The target, nucleoside 2-deoxyribosyltransferase from Dolichocephalovirinae: MSHPDTKVLVAPDRDLSALSSPLPKVFLAGSIDMGEAANWQARVVDELSALPVILFNPRRPDFDTALVQDITCTPFAEQVYWELDHLDAADIVIFCFDPAGKAPVTLLELGLHARGKKCLICCPPGYWRRGNVQIIAERFGAKLVDTLDELLAAARIEIIAHDI

The starting design, a 65-residue minibinder: DDDDDDDDDDEDEEERYEREKLERKLEYLIEVLKNHKGFSPDDLKRFEELLDKLLKKLDKLKAKQ

The site centres on the target's last helix, which carries the hydrophobic A153, I157, I160 and A161 among the charged D149, E150, R156 and E158. Beside it lie K143, on a strand, and the loop residues H3, L51 and P52. The target chain ends in a short tail of H162, D163 and I164. The binder meets this surface with two helices and their connecting loop.

All structures here are modelled, and each effect on binding is a computed judgement of the interface, not a measurement. Each variant is made from the best design so far, called the working design, and compared with it.

## Variant 1: S40T

Binder S40, in the connecting loop, only grazes target K143. For the S40T variant, binding is predicted to improve, and the edit joins the working design.

T40 hydrogen-bonds to target K143 and rests against E150. Threonine keeps the hydroxyl and adds a methyl group, which probably gives a snugger fit between these two residues.

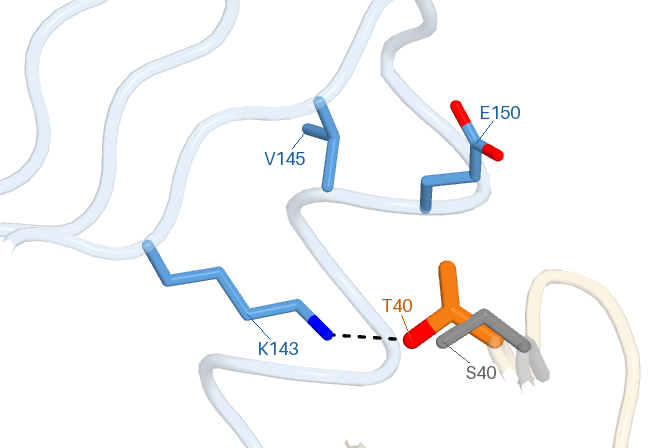
S40T beside target K143, V145 and E150, with the old side chain in gray, the new one in orange and target residues in blue. In every panel, a dashed line is a polar contact in that particular model; the text goes by what most predictions agree on, which may be fewer bonds.

## Variant 2: K53R

On the binder's second helix, K53 lies against target I164 and hydrogen-bonds to its backbone. The computed outcome of K53R is essentially no change, so lysine stays.

R53 still touches I164 but lacks the hydrogen bond, which suggests that this bond contributes little.

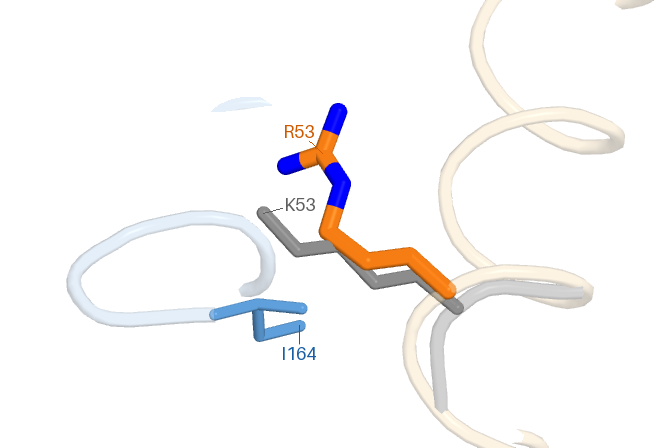
K53R beside target I164.

## Variant 3: K25T and K37S

Binder K25, on the first helix, hydrogen-bonds to the backbone of target H162 and I160 and lies against I160 and I164. In the binder's loop, K37 touches target D149. Following K25T and K37S, the binder is expected to bind less tightly, and neither edit is kept.

T25 reaches only I164, S37 just brushes target D149 and A153, and binder K21 loses its salt bridge to target D163. Threonine may be too short to replace lysine's backbone bonds, although the effects of the two edits cannot be separated.

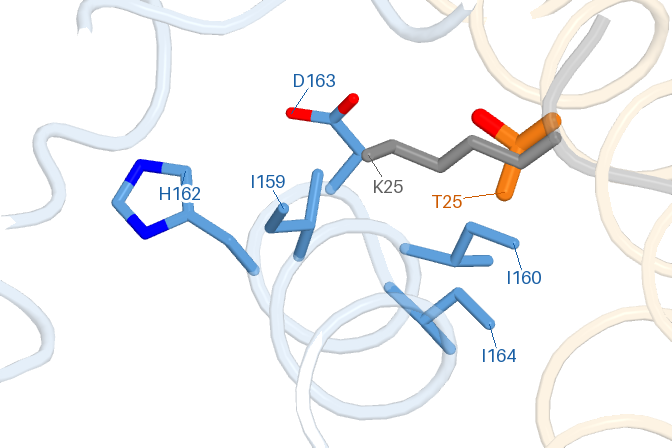
K25T with target I159, I160, H162, D163 and I164.

## Variant 4: R46Y and K57E

Both edits fall on the second helix. Binder R46 forms a salt bridge with target E158, close to the target's positive K118, while binder K57 touches target I164. Computed against the working design, the pair is negative for binding and is dropped.

Y46 contacts target I157 and E158 and hydrogen-bonds to the latter. E57 has no lasting contact, and the salt bridge from binder K21 to target D163 disappears. The cost could come from giving up charge pairs, or from placing an acid near the target's acidic tail.

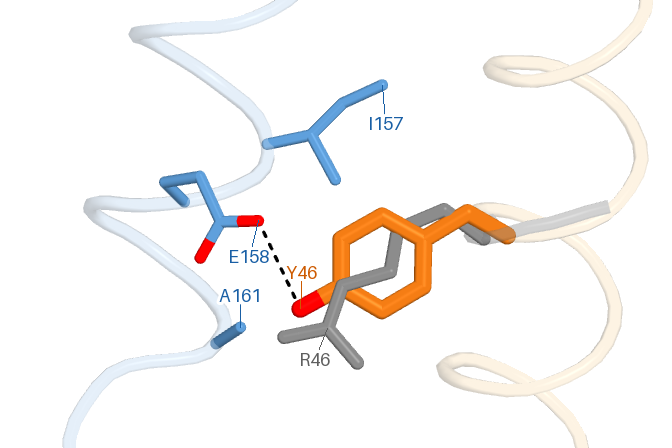
R46Y with target I157, E158 and A161.

## Variant 5: Y17W

Binder Y17, on the first helix, makes no consistent contact with the target. The Y17W edit leaves predicted affinity about where it was, and tyrosine stays.

W17 does not engage the target either, so the larger ring presumably has nothing to bury itself against.

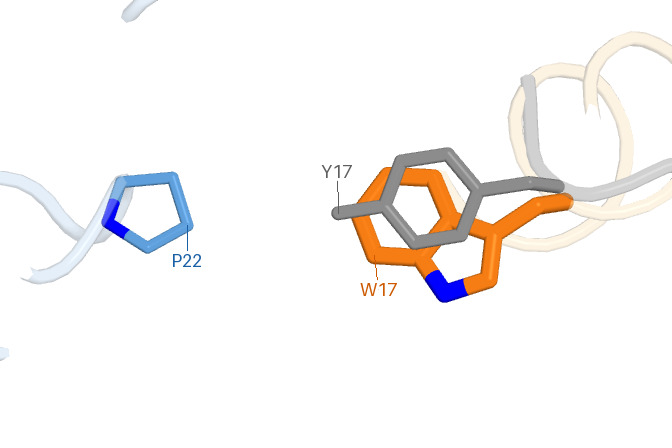
Y17W with target P22.

## Variant 6: D8P and Y28V

Binder D8 sits in the acidic N-terminal stretch and has no regular partner. Y28, on the binder's first helix, covers target L51, P52 and I160 and hydrogen-bonds to H3. Once D8P and Y28V are introduced, the design becomes a far weaker binder in the prediction, and both are discarded.

P8 remains out of contact, and V28 touches only I160. Lost hydrophobic coverage at position 28 is a plausible cause, but the proline may contribute too.

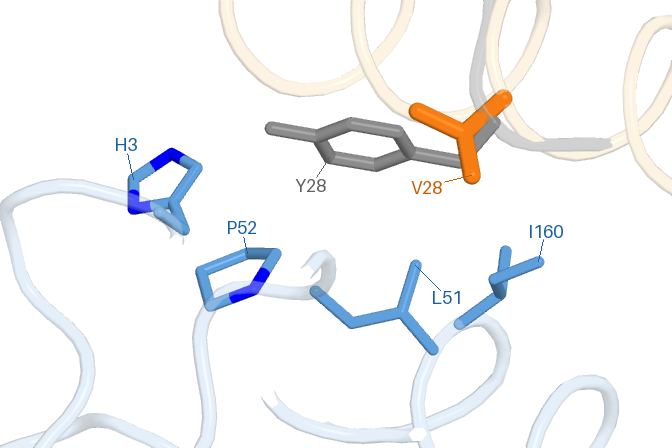
Y28V with target H3, L51, P52 and I160.

## Variant 7: F47I

Binder F47, on the second helix, has no stable contact with the target. For the F47I variant, modelled binding improves, and the edit is carried forward.

I47 settles against target I157. The smaller, branched side chain apparently fits this hydrophobic spot in a way the flat ring does not, so shape can matter more than size.

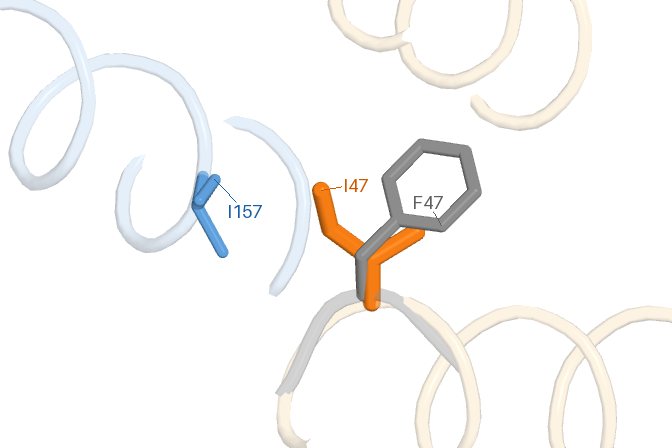
F47I beside target I157.

## Variant 8: T40W

In the binder's loop, T40 hydrogen-bonds to target K143 and touches E150. The predicted outcome of T40W for engagement of the target is a loss, so threonine stays.

W40 lies against E150 and hydrogen-bonds to it, but the bond to K143 is gone and binder F39 comes away from target A153. The bulky indole probably disturbs how the loop sits.

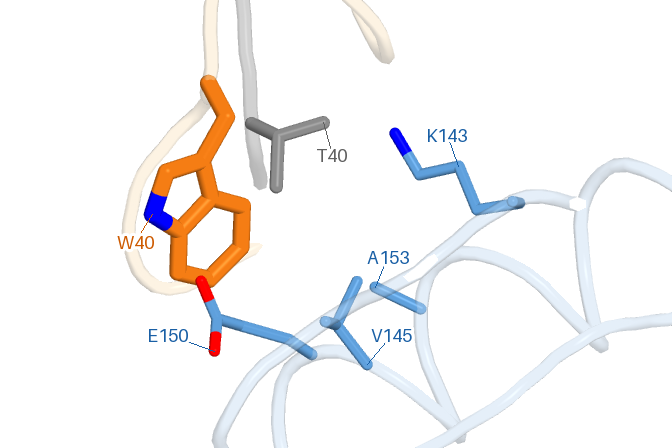
T40W with target K143, V145, E150 and A153.

## Variant 9: Y28I

Binder Y28 spans target L51, P52 and I160 and hydrogen-bonds to H3. Following Y28I, the binder is expected to hold about as tightly as the working design, which keeps its tyrosine.

I28 contacts P52 and I160, and binder L50 now reaches I160 as well. The bond to H3 thus seems dispensable when enough hydrophobic contact remains, and isoleucine offers one more carbon than valine.

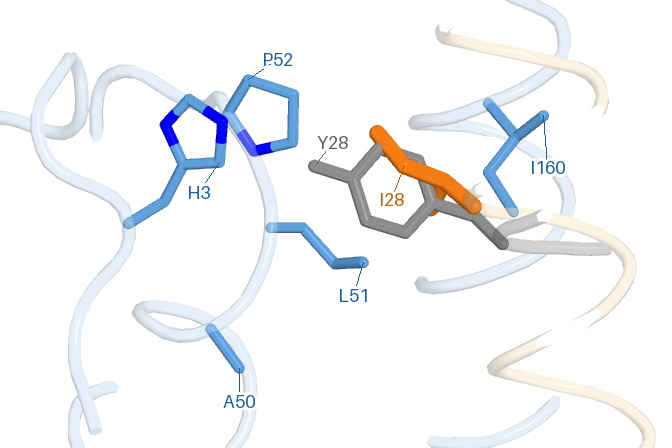
Y28I with target H3, A50, L51, P52 and I160.

## Variant 10: L29A

On the first helix, binder L29 leans on target I160. Computed against the working design, L29A is flat for binding and is not adopted.

A29 scarcely reaches I160, while binder L50 gains contact with it. Several binder side chains surround this target residue, and they may make up for the missing leucine.

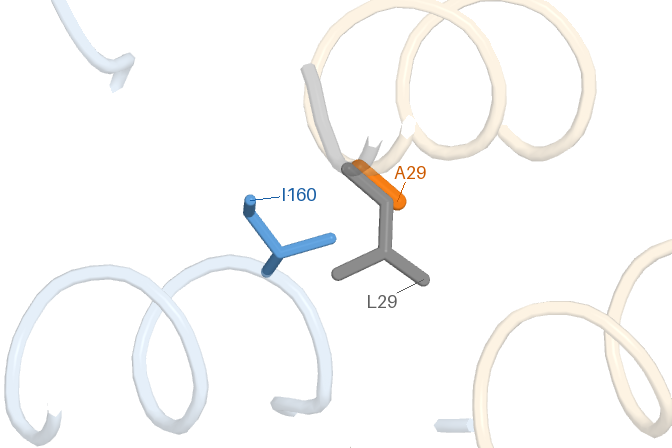
L29A beside target I160.

## Variant 11: D43R

Binder D43, early in the second helix, forms a salt bridge with target K143 and touches I157. The D43R edit severely compromises predicted affinity and is rejected.

R43 lies against target A153 and I157, with no salt bridge. Nearby, binder F39, T40 and R46 lose their contacts with target A153, K143 and I157, respectively. A long, positive side chain probably repels K143 and crowds its own neighbours.

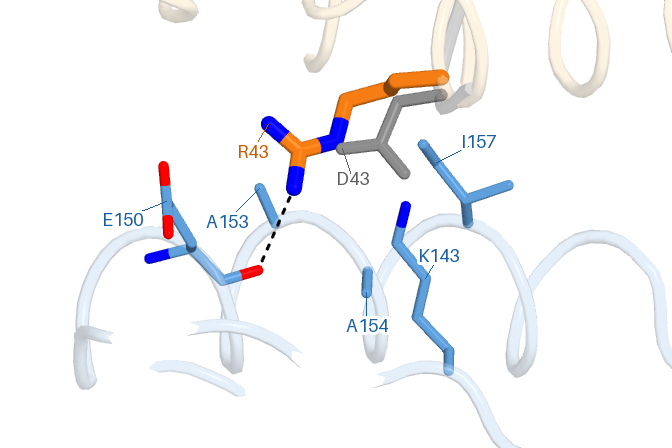
D43R with target K143, E150, A153, A154 and I157.

## Variant 12: D43V

Valine now replaces the same binder aspartate, the partner of target K143 and I157. Once D43V is introduced, the modelled binder is neither appreciably tighter nor weaker, and D43 stays.

V43 nestles against target K143 and A154. Binder T40 loses its bond to K143 and binder R46 leaves I157, while binder L50 gains target I160. Compact hydrophobic contact can apparently stand in for the polar links, so arginine's penalty likely reflects its charge or bulk more than the missing salt bridge.

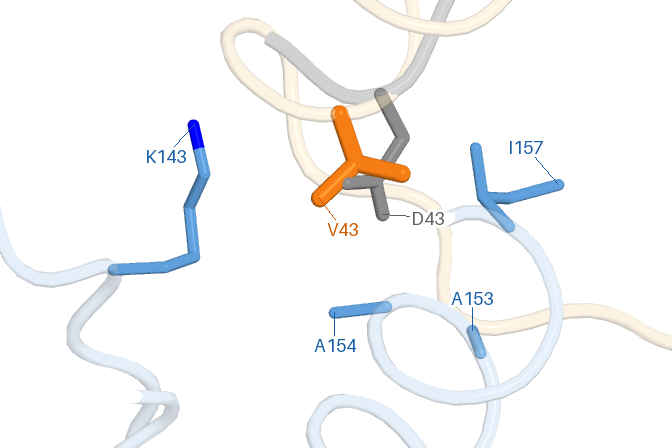
D43V with target K143, A153, A154 and I157.

## Variant 13: G38R and T40I

In the binder's loop, G38 skims target D149, E150 and A153, and T40 bonds to target K143 while touching E150. For the variant with G38R and T40I, binding is predicted to deteriorate, and neither edit is kept.

R38 finds no lasting partner. I40 keeps the E150 contact but has no hydroxyl for K143, and binder F39 loses target A153, as it does with T40W. Either a larger residue at 40 or the loss of a flexible glycine could unseat the loop.

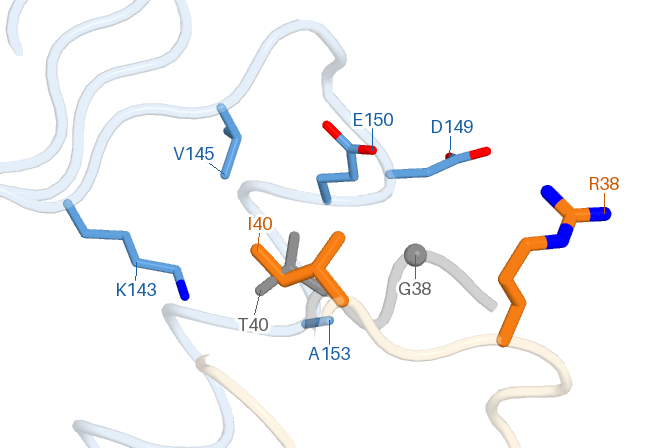
G38R and T40I with target K143, V145, D149, E150 and A153.

## Variant 14: D1S and L54I

Binder D1 makes no sustained contact, while L54, on the second helix, touches target I164. The computed outcome of D1S with L54I is an improvement, and both enter the working design.

S1 stays free of the target, I54 still touches I164, and binder R46 loses contact with target I157. These contacts do not explain the gain, and neither edit can be credited alone.

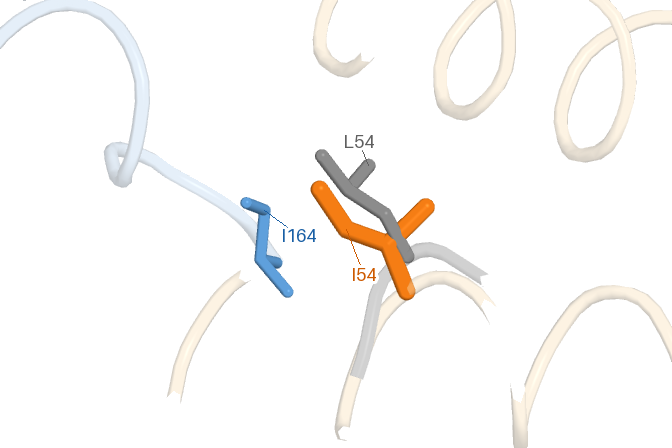
L54I beside target I164.

## Variant 15: Y28V

This time Y28V comes alone, removing the binder ring that meets target H3, L51, P52 and I160. Following the edit, the binder is predicted to bind less tightly, so tyrosine remains.

The binder shifts on the target, and V28 meets L51, R156 and I160. Binder Y17, K21 and R24 pick up target D5, P52 and H3, respectively, but the first helix gives up some contacts with target I160, D163 and I164. Valine seems too small to hold the original arrangement.

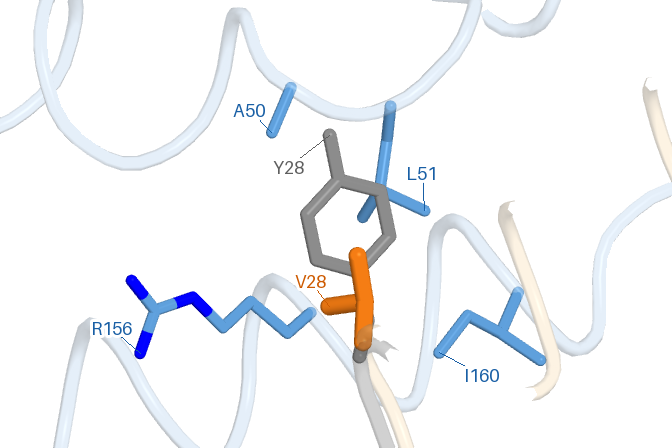
Y28V with target A50, L51, R156 and I160, the old binder laid onto the new pose.

## Variant 16: K53I

Binder K53 touches target I164 and bonds to its backbone. Set against the working design, K53I is computed to be neutral for binding and is not taken up.

I53 makes only glancing contact with I164, a further sign that the interface depends little on this position.

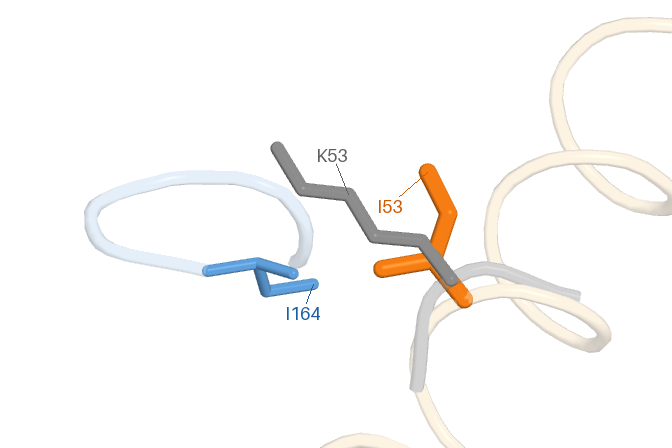
K53I beside target I164.

## Variant 17: K25I and I54L

Binder K25 bonds to the backbone of target I160 and H162, and binder I54, here returned to leucine, touches target I164. Together, K25I and I54L lower predicted affinity, and both are set aside.

I25 contacts target P52, I160 and D163 without the backbone bonds, and L54 still touches I164. The first helix gains contacts with target D5, P52 and I164, but binder K21 loses its salt bridge and binder Y28 leaves target H3 and P52. Losing lysine's bonds is a likely cost, though the reversal at 54 may share the blame.

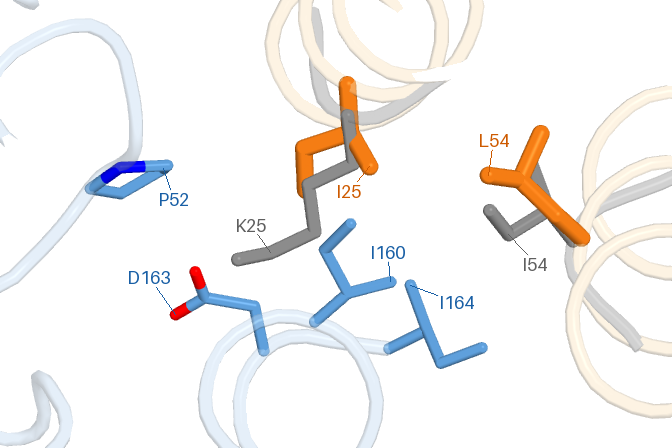
K25I and I54L with target P52, I160, D163 and I164, the old binder laid onto the new pose.

## Variant 18: K53Q

Glutamine replaces binder K53, which contacts target I164 and its backbone. With K53Q in place, the design is expected to bind about as well as before, and lysine is retained.

Q53 touches I164 without a hydrogen bond, and binder K57 also meets I164. A positive charge at 53 appears unnecessary.

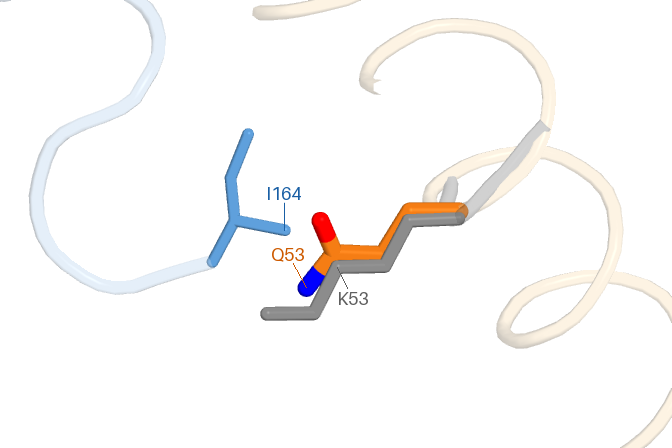
K53Q beside target I164.

## Variant 19: K25E

This edit reverses the charge of binder K25, which lies along target I160 and I164 and bonds to the backbone of I160 and H162. For the K25E variant, predicted binding deteriorates sharply, and the edit is rejected.

E25 touches target D163 and I164, putting two acids close together. The backbone bonds vanish, as does the salt bridge from binder K21 to D163, although binder L50 gains I164. Backbone carbonyls at the end of a helix suit a positive hydrogen-bond donor, so glutamate probably both removes an attraction and adds a repulsion.

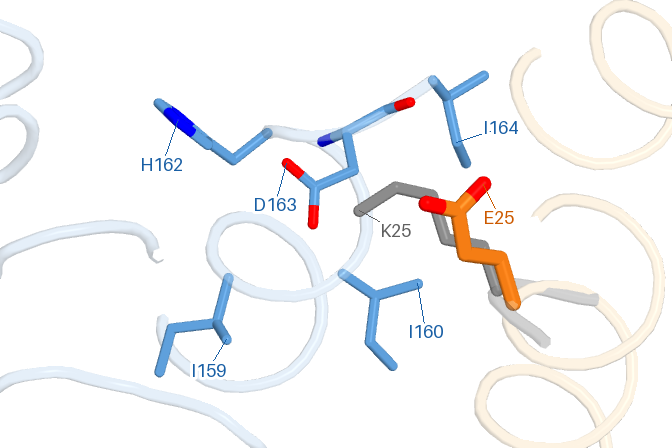
K25E with target I159, I160, H162, D163 and I164.

## The final design and what the target wants

The best design overall is variant 14: SDDDDDDDDDEDEEERYEREKLERKLEYLIEVLKNHKGFTPDDLKRIEELLDKILKKLDKLKAKQ

It carries D1S, S40T, F47I and L54I. Its predicted binding is far better than that of the starting design, and its interface is modelled with confidence.

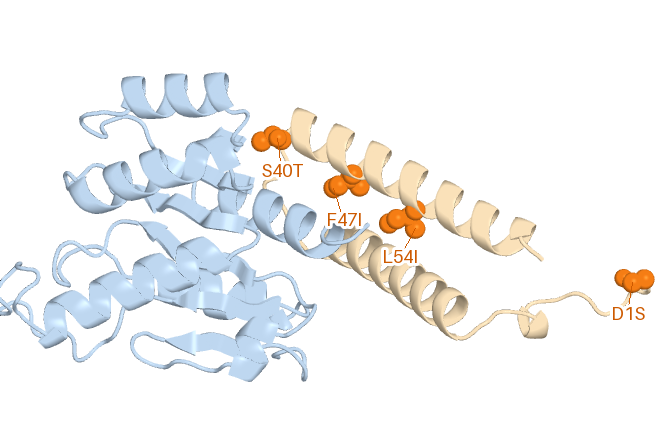
The final complex, with the target in pale blue, the binder in pale orange and the side chains that differ from the start as orange spheres.

The predictions favor a hydrophobic face over target I157, I160 and I164, bordered by polar anchors. On the binder, that means isoleucine rather than phenylalanine at 47, and tyrosine or isoleucine at 28, where valine falls short. Isoleucine at 54 is also favored, though it is only tested alongside other edits.

At the target's tail, the predictions favor lysine at binder position 25 to bond to the backbone, with binder K21 paired to target D163. Near target K143, they favor threonine at 40 and a compact residue, aspartate or valine, at 43. Binder R46, facing target E158, and binder G38 are reasonable to keep, although the evidence comes from paired edits. Binder positions 17, 29 and 53 tolerate the replacements tried.

The changes to avoid are bulk at 40 and, above all, an acid at 25 or arginine at 43, each of which brings a like charge toward a charged part of the target.